Scientist: The target is a Fis family transcriptional regulator from Vibrio: MKKSDKKLDNQIRTELTELCDFATETCEGFTWLTHLVDYSRFPSSLKIVFVFDTNTNLVSFSDSTAEQELMRQLAKQLSFINITPKELLSHVRYDTEEACSNEHQGKWAKRLS

The starting minibinder is: QEEEEESGRLYLKAGGIVMPVEDENGKEYVDFYAEYYIDDDMSEEEIEKILDEIDEEMQEFFKKARKLQ

Co-folded model of the target and the binder:
């Protein structure tokens, strides 16, 4: 990993820890989050994946006030990156433990590749 | 150490999990980080082997994290 990529990735990880705290307090069913990135295509390749426990809880979260608040918080945490507000949602994925268990036997690296 | 090898382009892929755990002492956060390089010359089998290894590490991470709860 290049020194500049490592520094950028460390900053992303710091911001995502705060985002995780926010999601835990705000989003029913939220379990964990991750980022996925190819630093040769930054920032366009950056994805933030929010994982919920069940499909039902994710459906309830979709288009909710909690989702609006989470996206507002994500924009704040990623403000050091050149991503426009219109582009923000293209950097977001949602998923569930239930779906990964059913479709990929709980193998997240394979599912998220 | 950074490598810039000729003949095949190296693509650095990285990802970091942040997961909340709660124990008798309160709420904590544990993390898991993986990075790997993909070469233009790699077969799908070679890539799948890398992903299988990461998945083995991730399953151990989740197992430990769930025990803290």
């Amino acid at each position: 990993m290049k020194k500049s990529d490592k520094k950028l990735d460390n900053q992303i990880r710091t911001e995502l820890t705060e985002l995780c705290d926010f999601a835990t307090e705000t989003c029913e069913g939220f379990t964990w989050l991750t980022h996925l990135v190819d630093y040769s295509r930054f920032p366009s390749s950056l994805k933030i994946v929010f994982v919920f426990d069940t499909n039902t809880n994710l459906v309830s979260f979709s288009d909710s006030t909690a989702e609006q608040e989470l996206m507002r918080q994500l924009a704040k945490q990623l403000s050091f990156i050149n991503i426009t507000p219109k582009e923000l949602l293209s950097h977001v994925r949602y998923d569930t433990e239930e779906a990964c268990s059913n479709e990929h036997q709980g193998k997240w690296a394979k599912r998220l590749s | 150490q950074e490598e810039e090898e000729e003949s095949g382009r190296l693509y650095l892929k990285a990802g970091g999990i942040v997961m909340p755990v709660e124990d008798e002492n309160g709420k904590e956060y544990v993390d898991f980080y993986a990075e790997y390089y993909i070469d233009d010359d790699m077969s799908e089998e070679e890539i799948e082997k890398i992903l299988d290894e990461i998945d083995e590490e991730m399953q151990e991470f989740f197992k430990k994290a769930r025990k803290l709860q």

Colleague: All structures and changes in binding here are predicted, not measured.

Scientist: Does the binder variant with L12P and E35K outperform the starting design?

Colleague: No, it is predicted to underperform, so the start remains our template. In the binder's first strand, L12 makes a backbone hydrogen bond with target Y39. Proline still touches target M1 but loses that bond, probably because it has no amide hydrogen. On the second strand, K35 only grazes M1, where E35 rested against it. Either edit could be responsible.

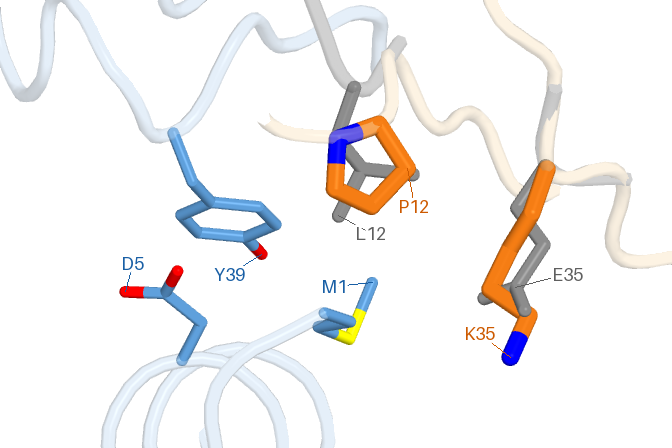
L12P and E35K near target M1, D5 and Y39, with old side chains gray, new ones orange and target residues blue. Here and below, any dashes link polar atoms that lie close in one sampled model; the text follows the consensus of the predictions, so the two can differ.

Scientist: How would you categorise G15L?

Colleague: As affinity-enhancing, in the prediction. Glycine only brushes target T34 and H35, whereas leucine reaches from the first strand to target L36. That hydrophobic contact seems to outweigh losses nearby, including binder G16's hydrogen bond to target H35. G15L joins the template.

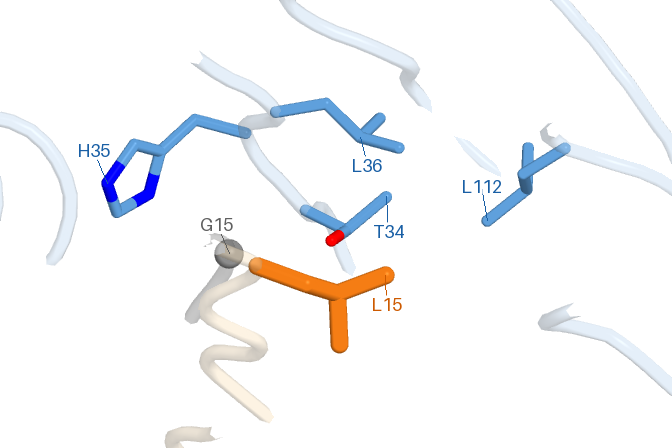
G15L with target T34, H35, L36 and L112.

Scientist: What's the likely effect of F62I?

Colleague: A predicted loss in binding. On the binder's helix, F62 lies against target W32 and W108, while isoleucine just skims W108. The tryptophans probably suit a broad ring better, and a new salt bridge from binder R66 to target E97 doesn't compensate.

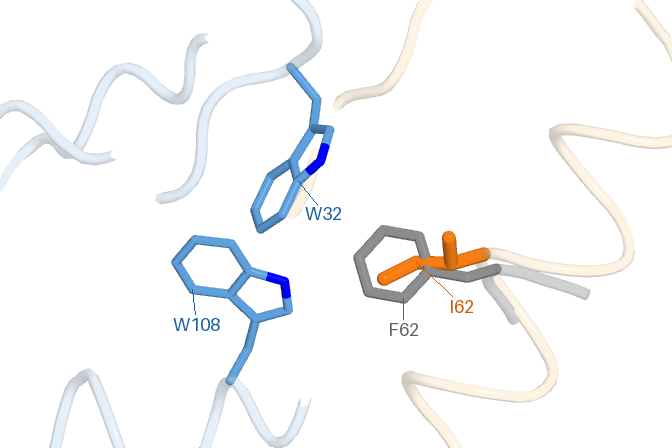
F62I with target W32 and W108.

Scientist: Would the A14P variant outcompete the template for the target?

Colleague: No, it is expected to lose. Proline touches target D9, V37 and Y39, but gives up alanine's backbone hydrogen bond with V37. Strand pairing appears to matter more here than added packing.

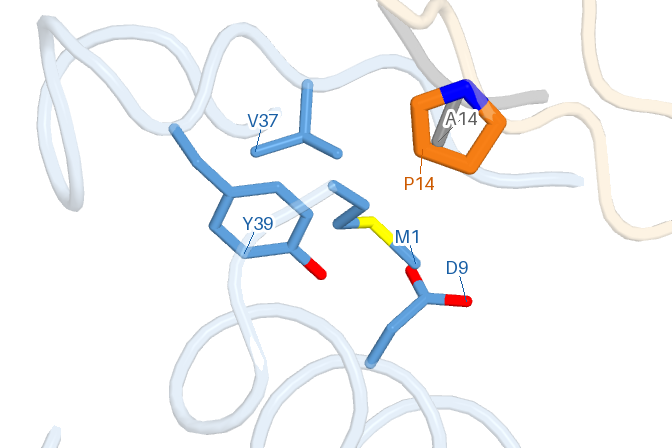
A14P among target M1, D9, V37 and Y39.

Scientist: Is the variant with F62K and R66K a stronger binder?

Colleague: No, it is modelled as far weaker. K62 forms a salt bridge with target E97 but leaves both tryptophans, and K66, a helical turn away, loses arginine's faint contact with E97. The missing aromatic packing is the likelier cause, though the edits aren't separated.

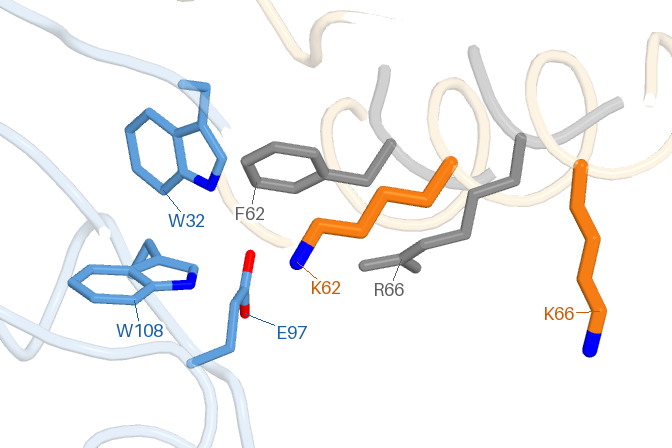
F62K and R66K with target W32, E97 and W108.

Scientist: Should I expect D52W with F62Y to boost binding?

Colleague: No, expect a steep decline. Binder D52, on the helix, forms a salt bridge with target K110, whereas tryptophan finds no lasting partner. Binder E48 also stops packing against K110. Y62 keeps both target tryptophans, so the lost charge pair may be the cause, but a cost from the added hydroxyl can't be excluded.

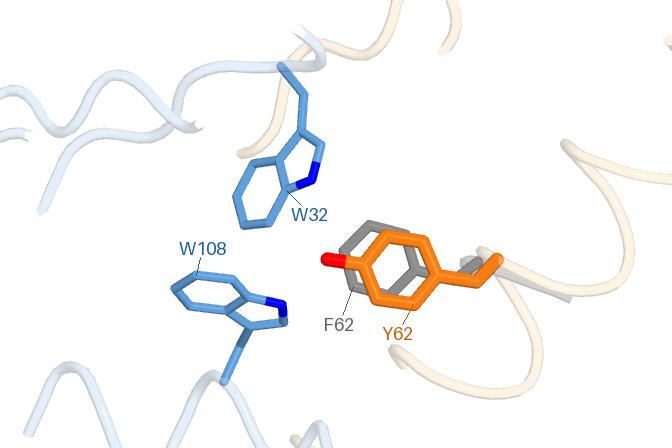
F62Y beside target W32 and W108.

Scientist: Does the V18I variant outperform the template?

Colleague: No, they are predicted to perform alike, so valine stays. Both residues pair with the backbone of target L33 and nestle against T17, C20 and L33. Isoleucine's extra carbon also reaches target R13 and L16, without evident benefit.

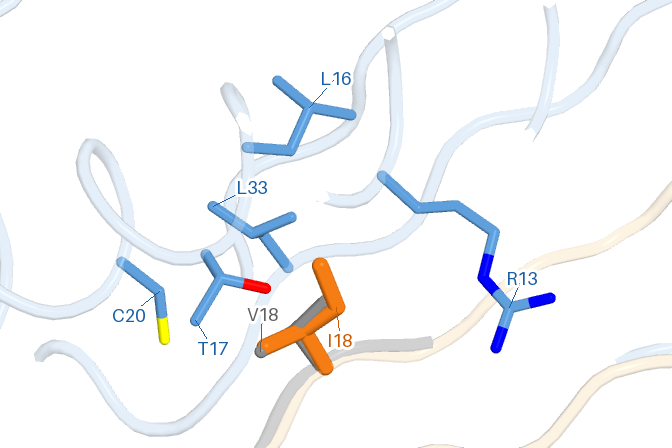
V18I among target R13, L16, T17, C20 and L33.

Scientist: Which category does Y37H fall into?

Colleague: Affinity-neutral, as computed, and it isn't kept. The second-strand tyrosine hydrogen-bonds to the backbone of target M1, while the shorter histidine has no stable contact. That bond may be worth little, or gains elsewhere, such as binder G16 bonding to target H35 again, may offset it.

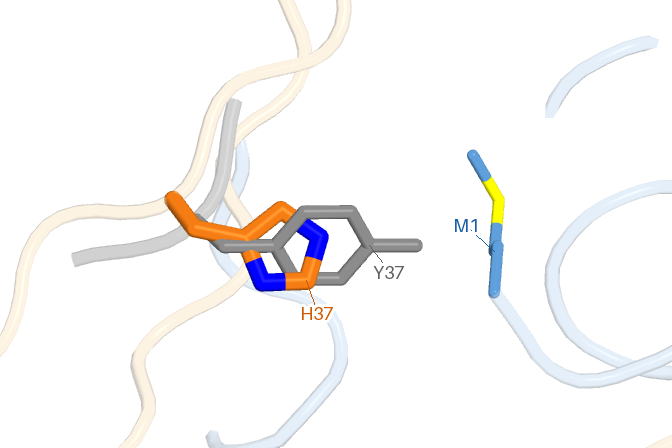
Y37H near target M1.

Scientist: What are L12Y and F62N likely to do together?

Colleague: The prediction is a large loss in binding. Y12 keeps target M1 and adds packing against target Y39, but the small, polar N62 loses both tryptophans, and binder M58 leaves target A109. Given F62I, I suspect position 62, although L12Y's own effect is unknown.

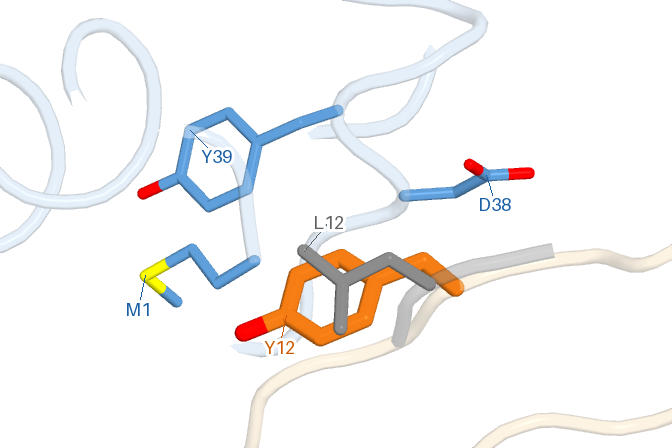
L12Y with target M1, D38 and Y39.

Scientist: Would a variant with L15Y and V18K outcompete the template?

Colleague: No, it is predicted to lose. Y15 leaves target L36 for R13, L16, L33 and H35, taking over the backbone bond to L33 from binder position 18. K18 sits by target C20 and hydrogen-bonds to T24. The binder shifts and loses backbone bonds to target T34 and V37, suggesting that its strand slips out of register. Neither edit can be blamed alone.

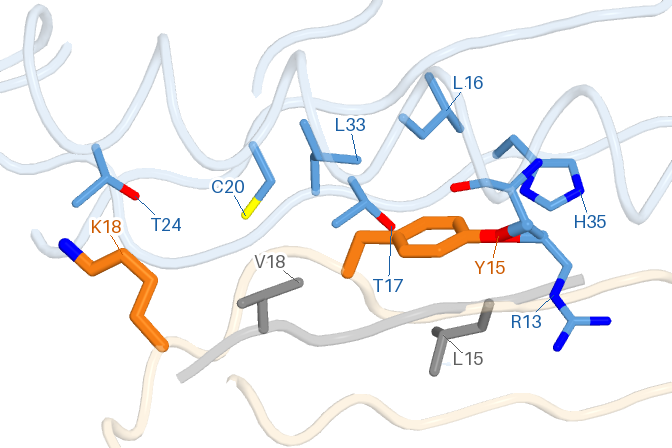
L15Y and V18K, with the old binder overlaid on the new pose, near target R13, C20, T24, L33 and H35.

Scientist: Is the L15E variant stronger than the template?

Colleague: No, it is computed to be weaker. Glutamate loses leucine's contact with target L36 and hardly meets T34 and H35. Binder K27 also loses its salt bridge to target D21. Together with G15L, this suggests that position 15 benefits from nonpolar packing against L36.

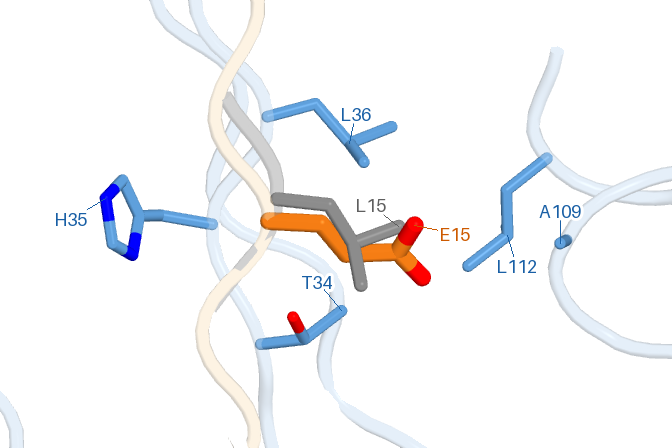
L15E with target T34, H35, L36, A109 and L112.

Scientist: Should I expect a boost from D55I?

Colleague: No, expect a sharp drop. From the binder's helix, D55 hydrogen-bonds to the backbone of target W108, A109 and K110, apparently capping the exposed amides at the start of a target helix. Isoleucine's side chain cannot accept hydrogen bonds and only grazes target A109 and S113. Farther away, binder D31 loses its salt bridge with target R13.

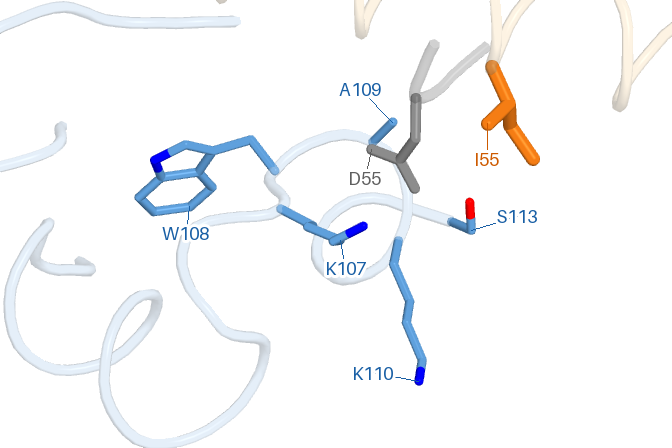
D55I with target K107, W108, A109, K110 and S113.

Scientist: Does the variant with I17V and M19F outperform the template?

Colleague: Yes, it is predicted to, and both edits are carried forward. These first-strand positions lie against target W32 before and after. V17 also meets target T34, and binder R66 gains a salt bridge with target E97. Phenylalanine's ring may suit W32 better than flexible methionine does, but the credit could belong to either edit.

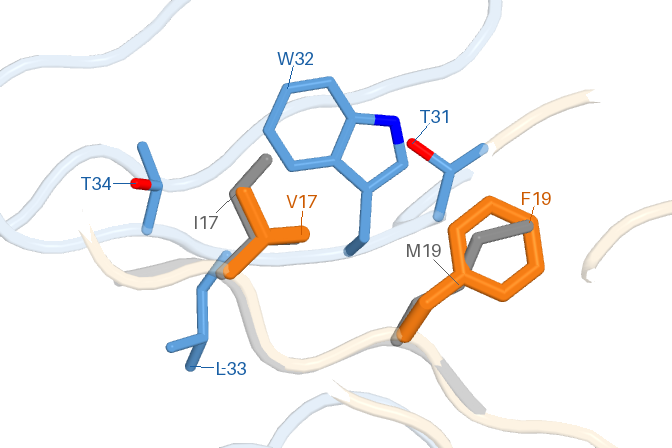
I17V and M19F with target T31, W32, L33 and T34.

Scientist: How would you categorise E2P?

Colleague: As affinity-neutral in the model, so the template is unchanged. Position 2 is in a binder loop, where neither residue makes lasting contact with the target.

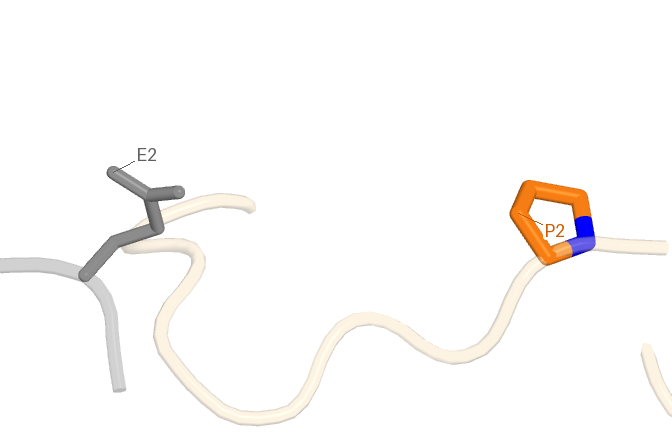
E2P, with the old binder overlaid on the new pose and no target residue close enough to draw.

Scientist: What's the likely effect of E35S?

Colleague: No real change in predicted binding, and E35 stays. The shorter serine scarcely reaches target M1, which glutamate leans on, and binder Y29 loses its contacts with target C20 and D21. These contacts seem dispensable here.

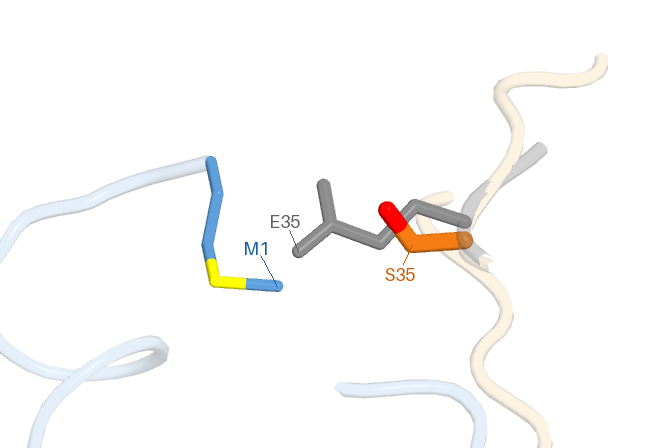
E35S near target M1.

Scientist: Would the K13R variant outcompete the template?

Colleague: Plausibly not; the predictions look evenly matched, so K13 stays. This first-strand lysine just brushes target V37 and D38. Arginine keeps the charge and settles against D38, but forms no salt bridge.

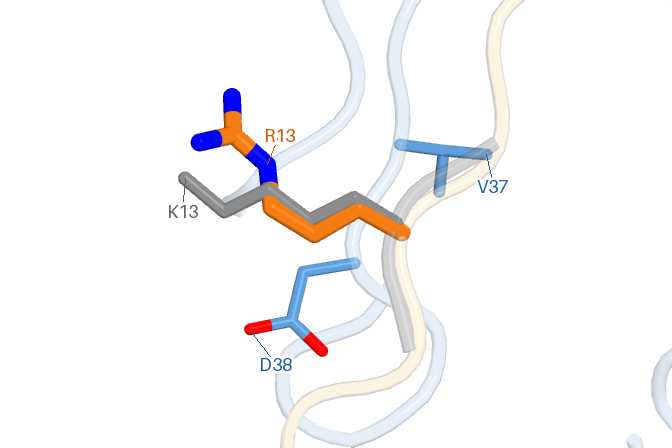
K13R with target V37 and D38.

Scientist: Which design is best overall?

Colleague: The one carrying G15L, I17V and M19F, which has a confidently modelled interface and is predicted to bind better than the start: QEEEEESGRLYLKALGVVFPVEDENGKEYVDFYAEYYIDDDMSEEEIEKILDEIDEEMQEFFKKARKLQ

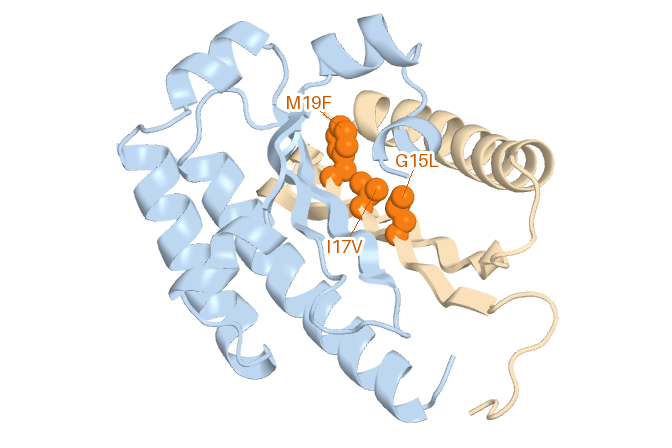
The whole final complex, with the target pale blue, the binder pale orange and side chains that differ from the start as orange spheres.

Scientist: So what does this target want from a binder?

Colleague: The predictions favor a strand whose positions 12, 14, 16 and 18 pair with the backbone of target Y39, V37, H35 and L33. Along it they favor nonpolar side chains: leucine at 15 against target L36, valine or isoleucine at 18, and V17 together with F19 against target W32. On the binder's helix, they favor aspartate at 55 for the backbone of target W108 to K110, phenylalanine at 62 against target W32 and W108, and possibly an acid at 52 facing target K110.

They argue against proline at the paired strand positions, glutamate at 15, the L15Y and V18K combination, and giving up D55's hydrogen bonds or F62's ring. Binder positions 2, 13, 35 and 37 each tolerate an edit, with no predicted gain.